Side-chain recognition between a minibinder and a DUF883 protein

The target was a DUF883 domain-containing protein from Gammaproteobacteria, and the sequence used may represent one domain of it.

Target sequence: MATQANNQELQEQVSALRKDFGDITETLKTLTSDYAKQGQARVKQSAEQAQKHAQQTITHAQQEVEARPYTSMAVAFGVGVVIGKLLDR

The binder was a 75-residue miniprotein with three helices.

Starting sequence: DSFSNKEKTEMFRANGLAQAFIARAAIKNPAYKEIAIKTLKFQIEEYKKIKPEFGELAEVDIEFIENLLEIVEKL

This is the structural model for those sequences.
Amino acid sequence: MATQANNQELQEQVSALRKDFGDITETLKTLTSDYAKQGQARVKQSAEQAQKHAQQTITHAQQEVEARPYTSMAVAFGVGVVIGKLLDR
Amino acid sequence: DSFSNKEKTEMFRANGLAQAFIARAAIKNPAYKEIAIKTLKFQIEEYKKIKPEFGELAEVDIEFIENLLEIVEKL
Repeated sequence: MATQANNQELQEQVSALRKDFGDITETLKTLTSDYAKQGQARVKQSAEQAQKHAQQTITHAQQEVEARPYTSMAVAFGVGVVIGKLLDR
Repeated sequence: DSFSNKEKTEMFRANGLAQAFIARAAIKNPAYKEIAIKTLKFQIEEYKKIKPEFGELAEVDIEFIENLLEIVEKL
């Protein structure tokens, strides 16, 4: 059972995380608006190979995910980083 | 072995940032919209599975990724 000091620490960590995520959400909304205002077609080049690799990564992760919380979180993080970096071009 | 509350929080922050990169990629390149949606939905479902153990930390990530999904779906 967590102590009262431990619960207060957790609540502070959660609050900080929520704030950080809120800031990121607003940044992405601004980015969306900026791209829409440019009025240009956003990049339309084929990303077929990147999409195929991303789909394969998701499928692979689903096959290897275990019920344990740390395994699922590690897989989700790895998938997100790989797909994010692959798509950030 | 168990992680401290700070270590757990940093793991959830790192995952949220990774999902933000996915959302950003879709914003910059509409060709990635569909795979970004699929990835974000996958993450939400995985984090719902660990919510019983991680409680509010997992819920914060779920809420954030749902917000990201909403942004991407409107692209």

The site was extended and mostly helical. It included an early hydrophobic stripe of the target (Leu10, Leu17, Phe21, Ile24, Leu28), a middle stretch (Ala47 to Val65), and a late segment in which small residues lay among larger nonpolar ones (Pro69 to Leu87). Target Arg18, Asp20 and Asp88 supplied charges.

All structures and binding effects described here came from computation, and none was measured. Each round applied its substitutions together to the baseline, the best design up to that point.

1. The substitutions P30V and D61M replaced binder Pro30, which had no steady target contact, and Asp61, which lay against target Phe21. The binder bearing them was predicted to perform like the baseline and was not kept. Val30 reached target Lys44 and Met61 still met Phe21, while other contacts came and went. The greater hydrophobicity apparently brought no net benefit.

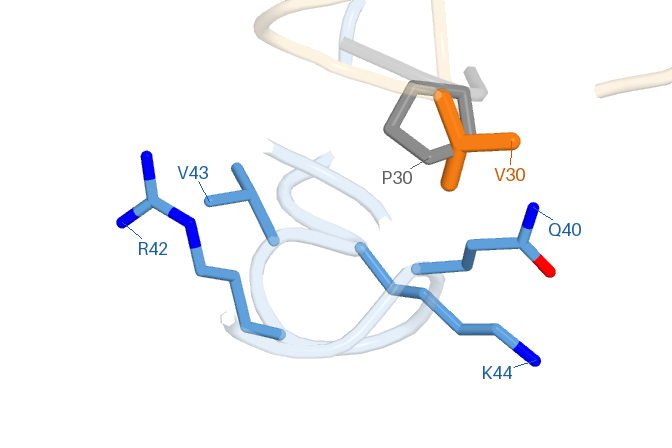
P30V is shown with target Gln40, Arg42, Val43 and Lys44, with the old side chain gray, the new one orange and the target residues blue. The close-ups each come from a single predicted structure, whose polar contacts are dashed; only those that persist from model to model count as bonds in the text.

2. F42I, I50N and F54Y altered the binder's second helix, where Phe42 had touched target Ala61, Gln62 and Val65, Ile50 had touched Pro69 and Met73, and Phe54 had touched Tyr70 and Met73. In the model the set seemed binding-neutral, and the baseline stood. Ile42 and Asn50 made no steady contact, and Tyr54 retained only target Tyr70. The contacts did not explain why these losses were tolerated.

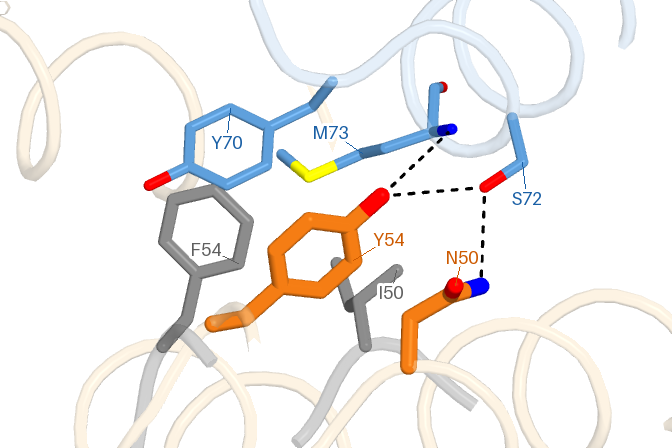
F54Y and I50N are shown with target Tyr70, Ser72 and Met73, with the old binder laid onto the new pose.

3. A20I and V60I enlarged binder Ala20, which had grazed target Ile24 and Leu28, and Val60, which had rested on target Leu17, Arg18 and Phe21. The prediction classed the mutant as strongly affinity-reducing, and it was discarded. No reliable bound arrangement emerged. Crowding against the target's early stripe was a plausible cause, although neither substitution was tested alone.

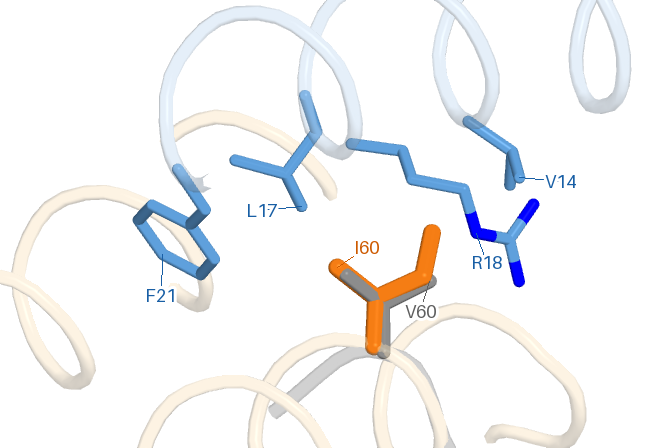
V60I is shown with target Val14, Leu17, Arg18 and Phe21.

4. This round combined A18N, Y32I and E46W. Binder Ala18 had faced target Gly80 and Val81, Tyr32 had covered target Ala47, Ala50 and Leu87, and Glu46 had met target Val65. The resulting binder matched the baseline in predicted binding and was not adopted. Asn18 hydrogen-bonded to the backbone of target Phe77, Trp46 added target Ser72, and Ile32 gave up target Ala50. Gains and losses may have cancelled.

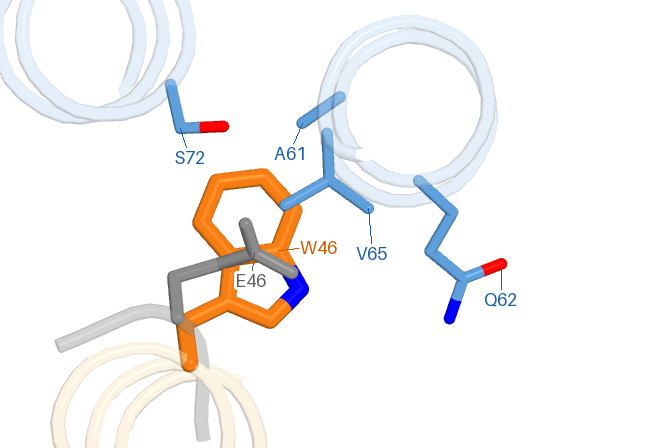
E46W is shown with target Ala61, Gln62, Val65 and Ser72.

5. N29D, Y32F and F64Y changed the binder's loop residue Asn29, beside target Val43, along with Tyr32, on target Ala47, Ala50 and Leu87, and Phe64, on target Phe21 and Ile24. The set appeared to hurt modelled binding and was dropped. Asp29 only brushed target Ala47, Phe32 lost that residue, and Tyr64 kept both partners. Looser packing near the loop, or a hydroxyl in nonpolar surroundings, could have been responsible.

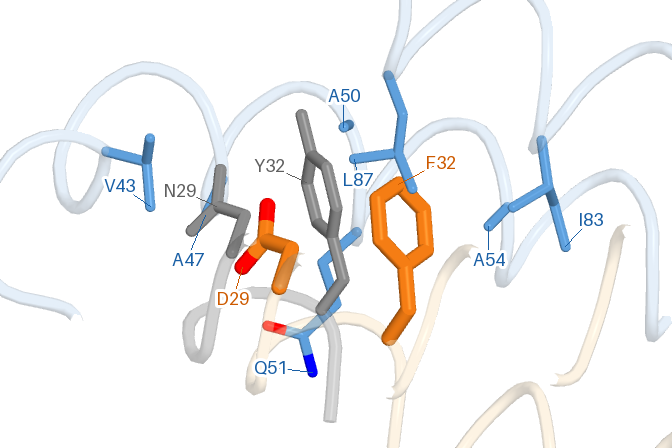
Y32F and N29D are shown with target Val43, Ala47, Ala50 and Leu87.

6. I22K, A25D and E53I put charges at binder Ile22, which had contacted target Gly80 and Ile83, and Ala25, which had contacted target Leu87, and removed one at Glu53, which had grazed target Pro69. The mutant was computed to be affinity-neutral, leaving the baseline in place. The pose shifted: Lys22 and Asp25 had no steady partners, and Ile53 met target Leu87. Repositioning may have spared the new charges from burial, so their fit in the original pose remained uncertain.

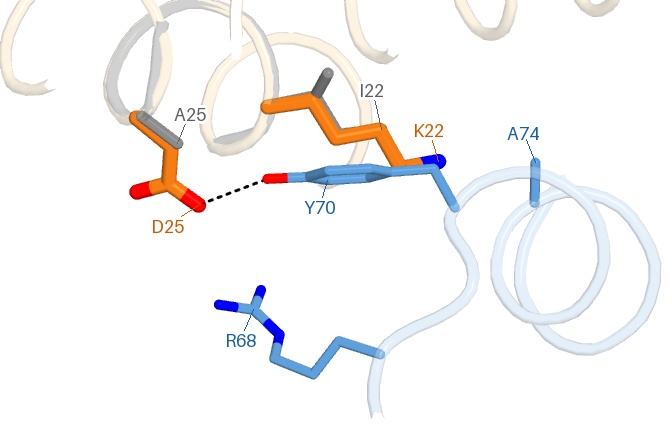
I22K and A25D are shown with target Arg68, Tyr70 and Ala74, with the old binder laid onto the new pose.

7. E46I and N67K replaced binder Glu46, which had rested on target Val65, and Asn67, which had skimmed target Thr25. The binder bearing them outperformed the baseline in the prediction and took its place. Ile46 engaged target Val65, Ser72 and Ala76, whereas Lys67 still only skimmed Thr25. A compact hydrophobic group probably suited this largely nonpolar patch better than a carboxylate, although a contribution from Lys67 could not be excluded.

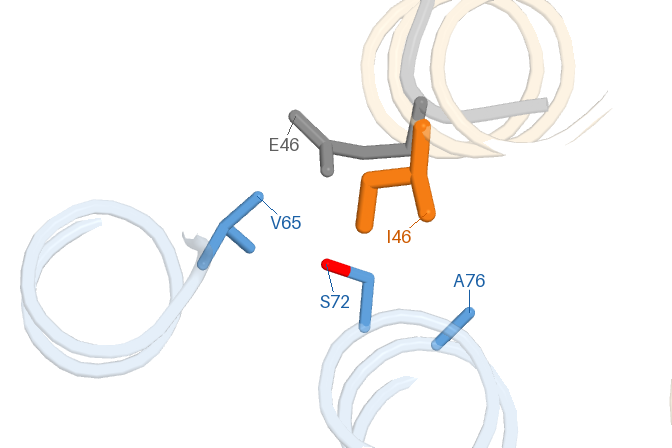
E46I is shown with target Val65, Ser72 and Ala76.

8. R13M, A14V and I27L all lay in the binder's first helix. Arg13 had touched target Leu17 and formed a salt bridge with Asp20, Ala14 had met target Phe77, and Ile27 had nestled among target Leu28, Leu31, Thr32 and Tyr35. Modelled binding suffered greatly, and the set was rejected. Met13 kept Leu17 and Val14 kept Phe77, but the salt bridge vanished and Leu27 had no steady contact. Both the lost charge pair and leucine's different branching may have mattered.

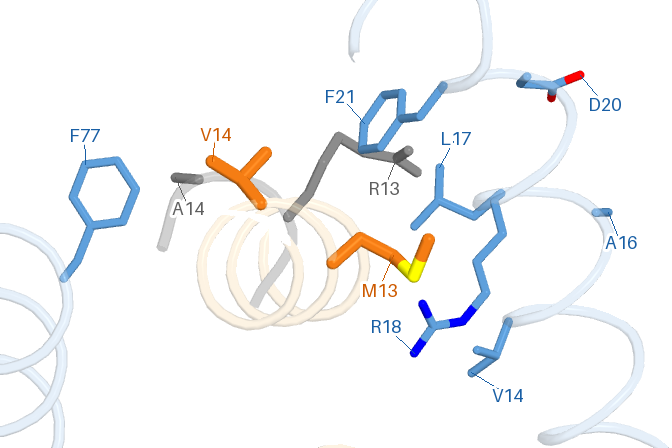
R13M and A14V are shown with target Leu17, Asp20, Phe21 and Phe77.

9. M11F, I27Y and F54R replaced binder Met11, on target Met73, Ile27, in the target cluster from Leu28 to Tyr35, and Phe54, on target Pro69, Tyr70 and Met73. The computed classification was strongly affinity-reducing, and the baseline was retained. The complex could not be modelled with confidence. Tyrosine may have been too bulky for the cluster, or arginine ill suited to a hydrophobic patch, but there were no contacts to test either idea.

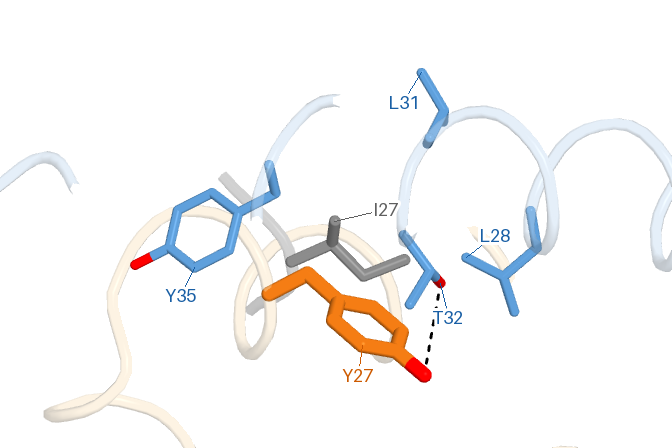
I27Y is shown with target Leu28, Leu31, Thr32 and Tyr35.

10. F21R, K49R and D61G changed one position in each binder helix. The binder's Phe21 had lacked a steady partner, Lys49 had grazed target Val65, and Asp61 had lain on the target's Phe21. This binder was predicted to outperform the baseline, and all three substitutions were carried forward. Arg21 lay along target Gly84 and Lys85 and formed a salt bridge with Asp88, Arg49 settled on target Val65, and Gly61 nearly lost contact. The new charge pair offered a likely, though not isolated, explanation.

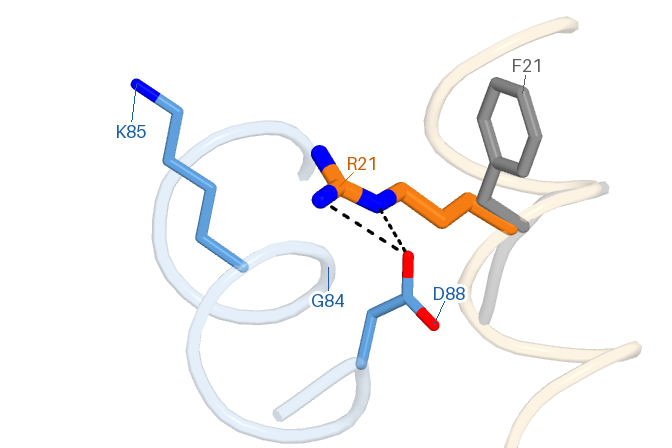
Binder F21R is shown with target Gly84, Lys85 and Asp88.

11. Q43M and F64D replaced binder Gln43, which had hydrogen-bonded to the backbone of target Ala76, and Phe64, which had covered target Phe21 and Ile24. The pair seemed to weaken predicted binding and was set aside. Met43 touched Ala76 without the hydrogen bond, and Asp64 reached only Phe21. Losing a polar anchor and bringing a charge to the hydrophobic stripe were both plausible costs.

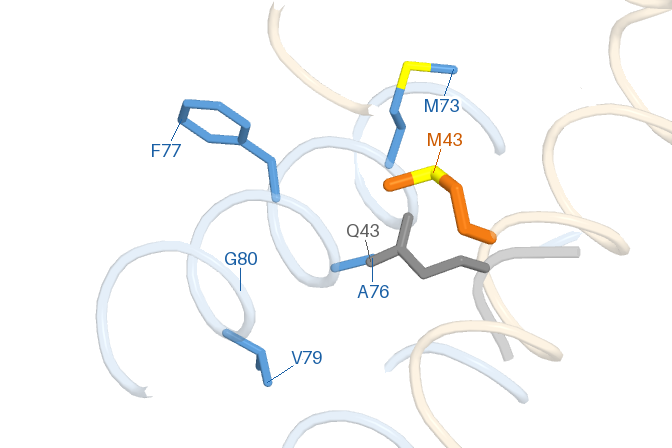
Q43M is shown with target Met73, Ala76, Phe77, Val79 and Gly80.

12. This round made N29V, F42Y and I46Y. Binder Asn29 had lightly touched the target loop around Val43, Phe42 had contacted target Ile58, Ala61, Gln62, Val65 and Val79, and Ile46 had contacted target Val65, Ser72 and Ala76. The mutant was classed as sharply lower in computed affinity and was not kept. Val29 met target Arg42 and Lys44, and both tyrosines hydrogen-bonded to the backbone of target Ala61. However, the binder lost contacts with target Val79, Ser72 and Tyr70, suggesting that the added bulk disturbed more than the hydrogen bonds repaid.

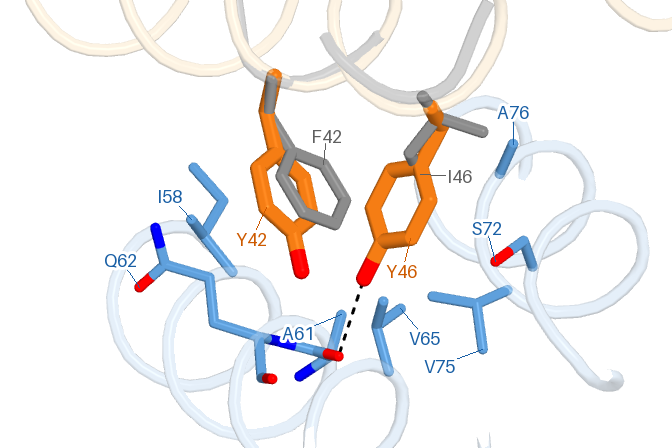
F42Y and I46Y are shown with target Ile58, Ala61, Gln62, Val65, Val75 and Ala76.

13. Among the binder positions changed by D1S, N15T and I65L, only Asn15 had made steady contact, with target Met73 and Phe77. The binder bearing all three surpassed the baseline in predicted binding and succeeded it. Thr15 added target Ala76, binder Phe54 regained target Met73, and Ser1 and Leu65 remained without steady partners. Threonine's methyl group probably fitted this nonpolar surface better than an amide, though the other substitutions could have acted indirectly.

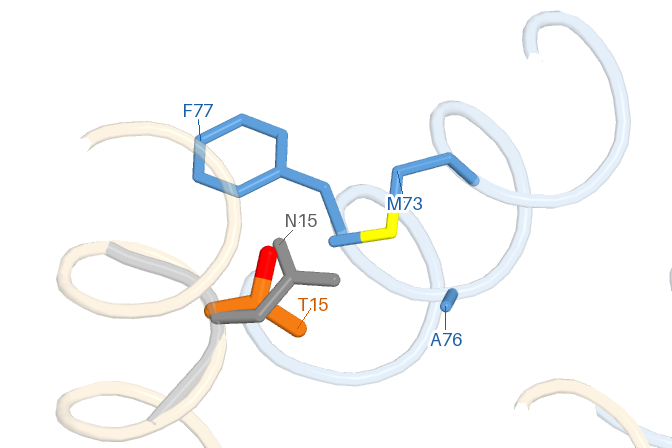
N15T is shown with target Met73, Ala76 and Phe77.

14. K6Y, I35H and I50L replaced binder Lys6, on target Gln13, Ile35, among target Gln51, Ala54, Gln55 and Leu87, and Ile50, on target Pro69 and Met73. The set appeared to damage modelled binding severely and was discarded. Tyr6 only grazed Gln13, and Leu50 kept its partners. His35 hydrogen-bonded to the backbone of Gln51 but lost the other three residues. Removing a hydrophobic bridge between the target's middle and late segments was a likely contributor.

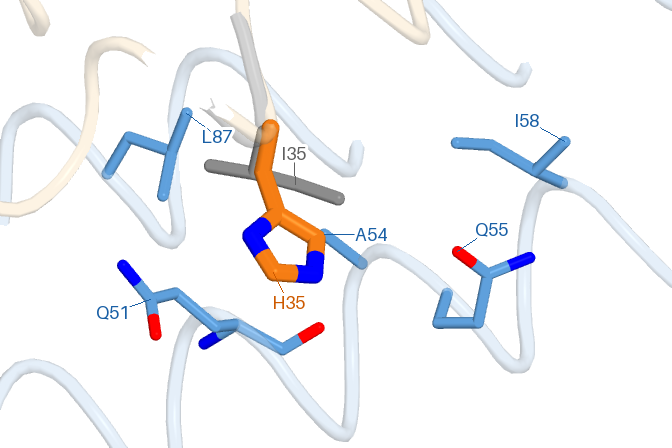
I35H is shown with target Gln51, Ala54, Gln55, Ile58 and Leu87.

15. T9Q and R21Y changed binder Thr9, which had met target Gln13 and Leu17, and Arg21, which had touched target Gly84 and Lys85 and paired with Asp88. The prediction classed the mutant as affinity-reducing, so the baseline stood. Gln9 added hydrogen bonds to Gln13, while Tyr21 kept Gly84 and Lys85 but lost Asp88. Binder Arg24 took up a salt bridge with that aspartate, which apparently did not make up for losing Arg21 and some first-helix packing on target Met73 and Phe77.

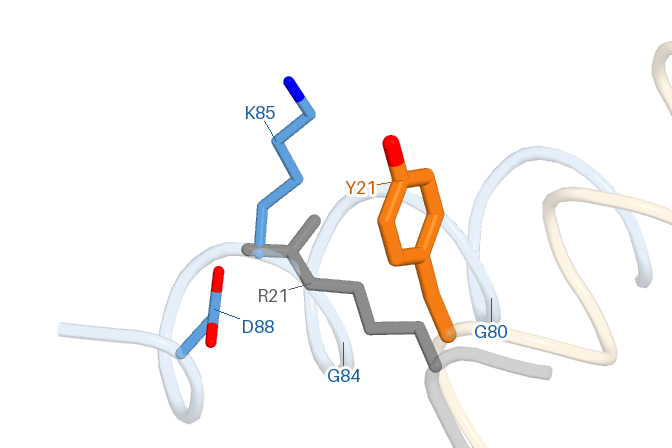
R21Y is shown with target Gly80, Gly84, Lys85 and Asp88.

16. T15N, I46L and F64L replaced binder Thr15, on target Met73, Ala76 and Phe77, Ile46, on target Val65, Ser72 and Ala76, and Phe64, on target Phe21 and Ile24. This binder was predicted to underperform the baseline and was not adopted. Asn15 retained only Phe77, Leu46 exchanged Ser72 for target Val75, and Leu64 lost Ile24. Thinner packing at positions 15 and 64 may have explained the decline, perhaps together with the altered shape at 46.

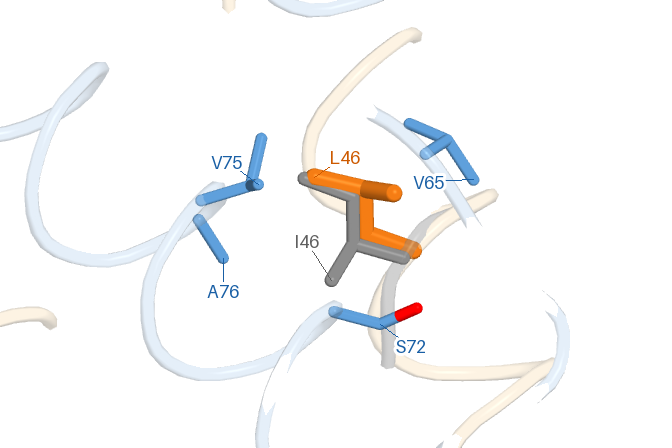
I46L is shown with target Val65, Ser72, Val75 and Ala76.

The best design overall came from round 13 and carried D1S, N15T, F21R, E46I, K49R, D61G, I65L and N67K. Its predicted binding was far better than that of the starting design, and its interface was modelled with confidence.

Final sequence: SSFSNKEKTEMFRATGLAQARIARAAIKNPAYKEIAIKTLKFQIEIYKRIKPEFGELAEVGIEFLEKLLEIVEKL

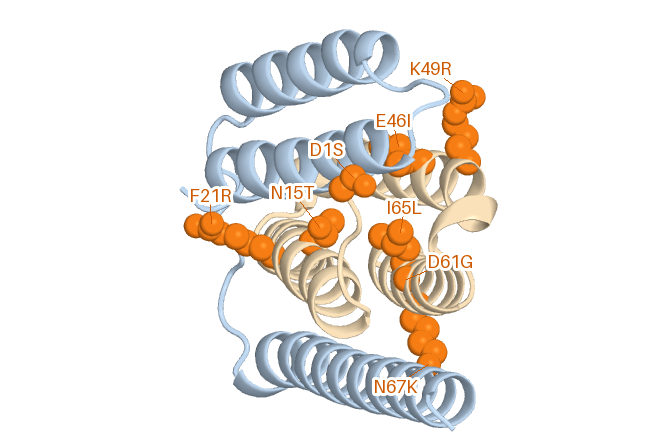
The whole final complex is shown with the target pale blue, the binder pale orange and the side chains that differ from the start as orange spheres.

Because substitutions always came in groups, the preferences of single positions remained inferences. The predictions favored compact, branched side chains against the target surface from Val65 to Phe77, namely threonine at binder position 15 and isoleucine at 46, together with arginine at 21 opposite target Asp88. They also favored keeping binder Arg13 paired with target Asp20, Ile27 and Ile35 in their clusters, Gln43 bonded to the target backbone, and Phe64 over target Phe21 and Ile24. Binder position 61 was permissive, accepting methionine or glycine.

The predictions disfavored designs that enlarged binder positions 20 and 60 together, placed tyrosines at both 42 and 46, or replaced Arg13, Arg21, Ile27, Ile35 or Phe64. New hydrogen bonds did not rescue variants that also gave up packing. On the whole, modelled binding was best served by closely fitted hydrophobic contacts along the target's helices, with arginines placed to meet its aspartates.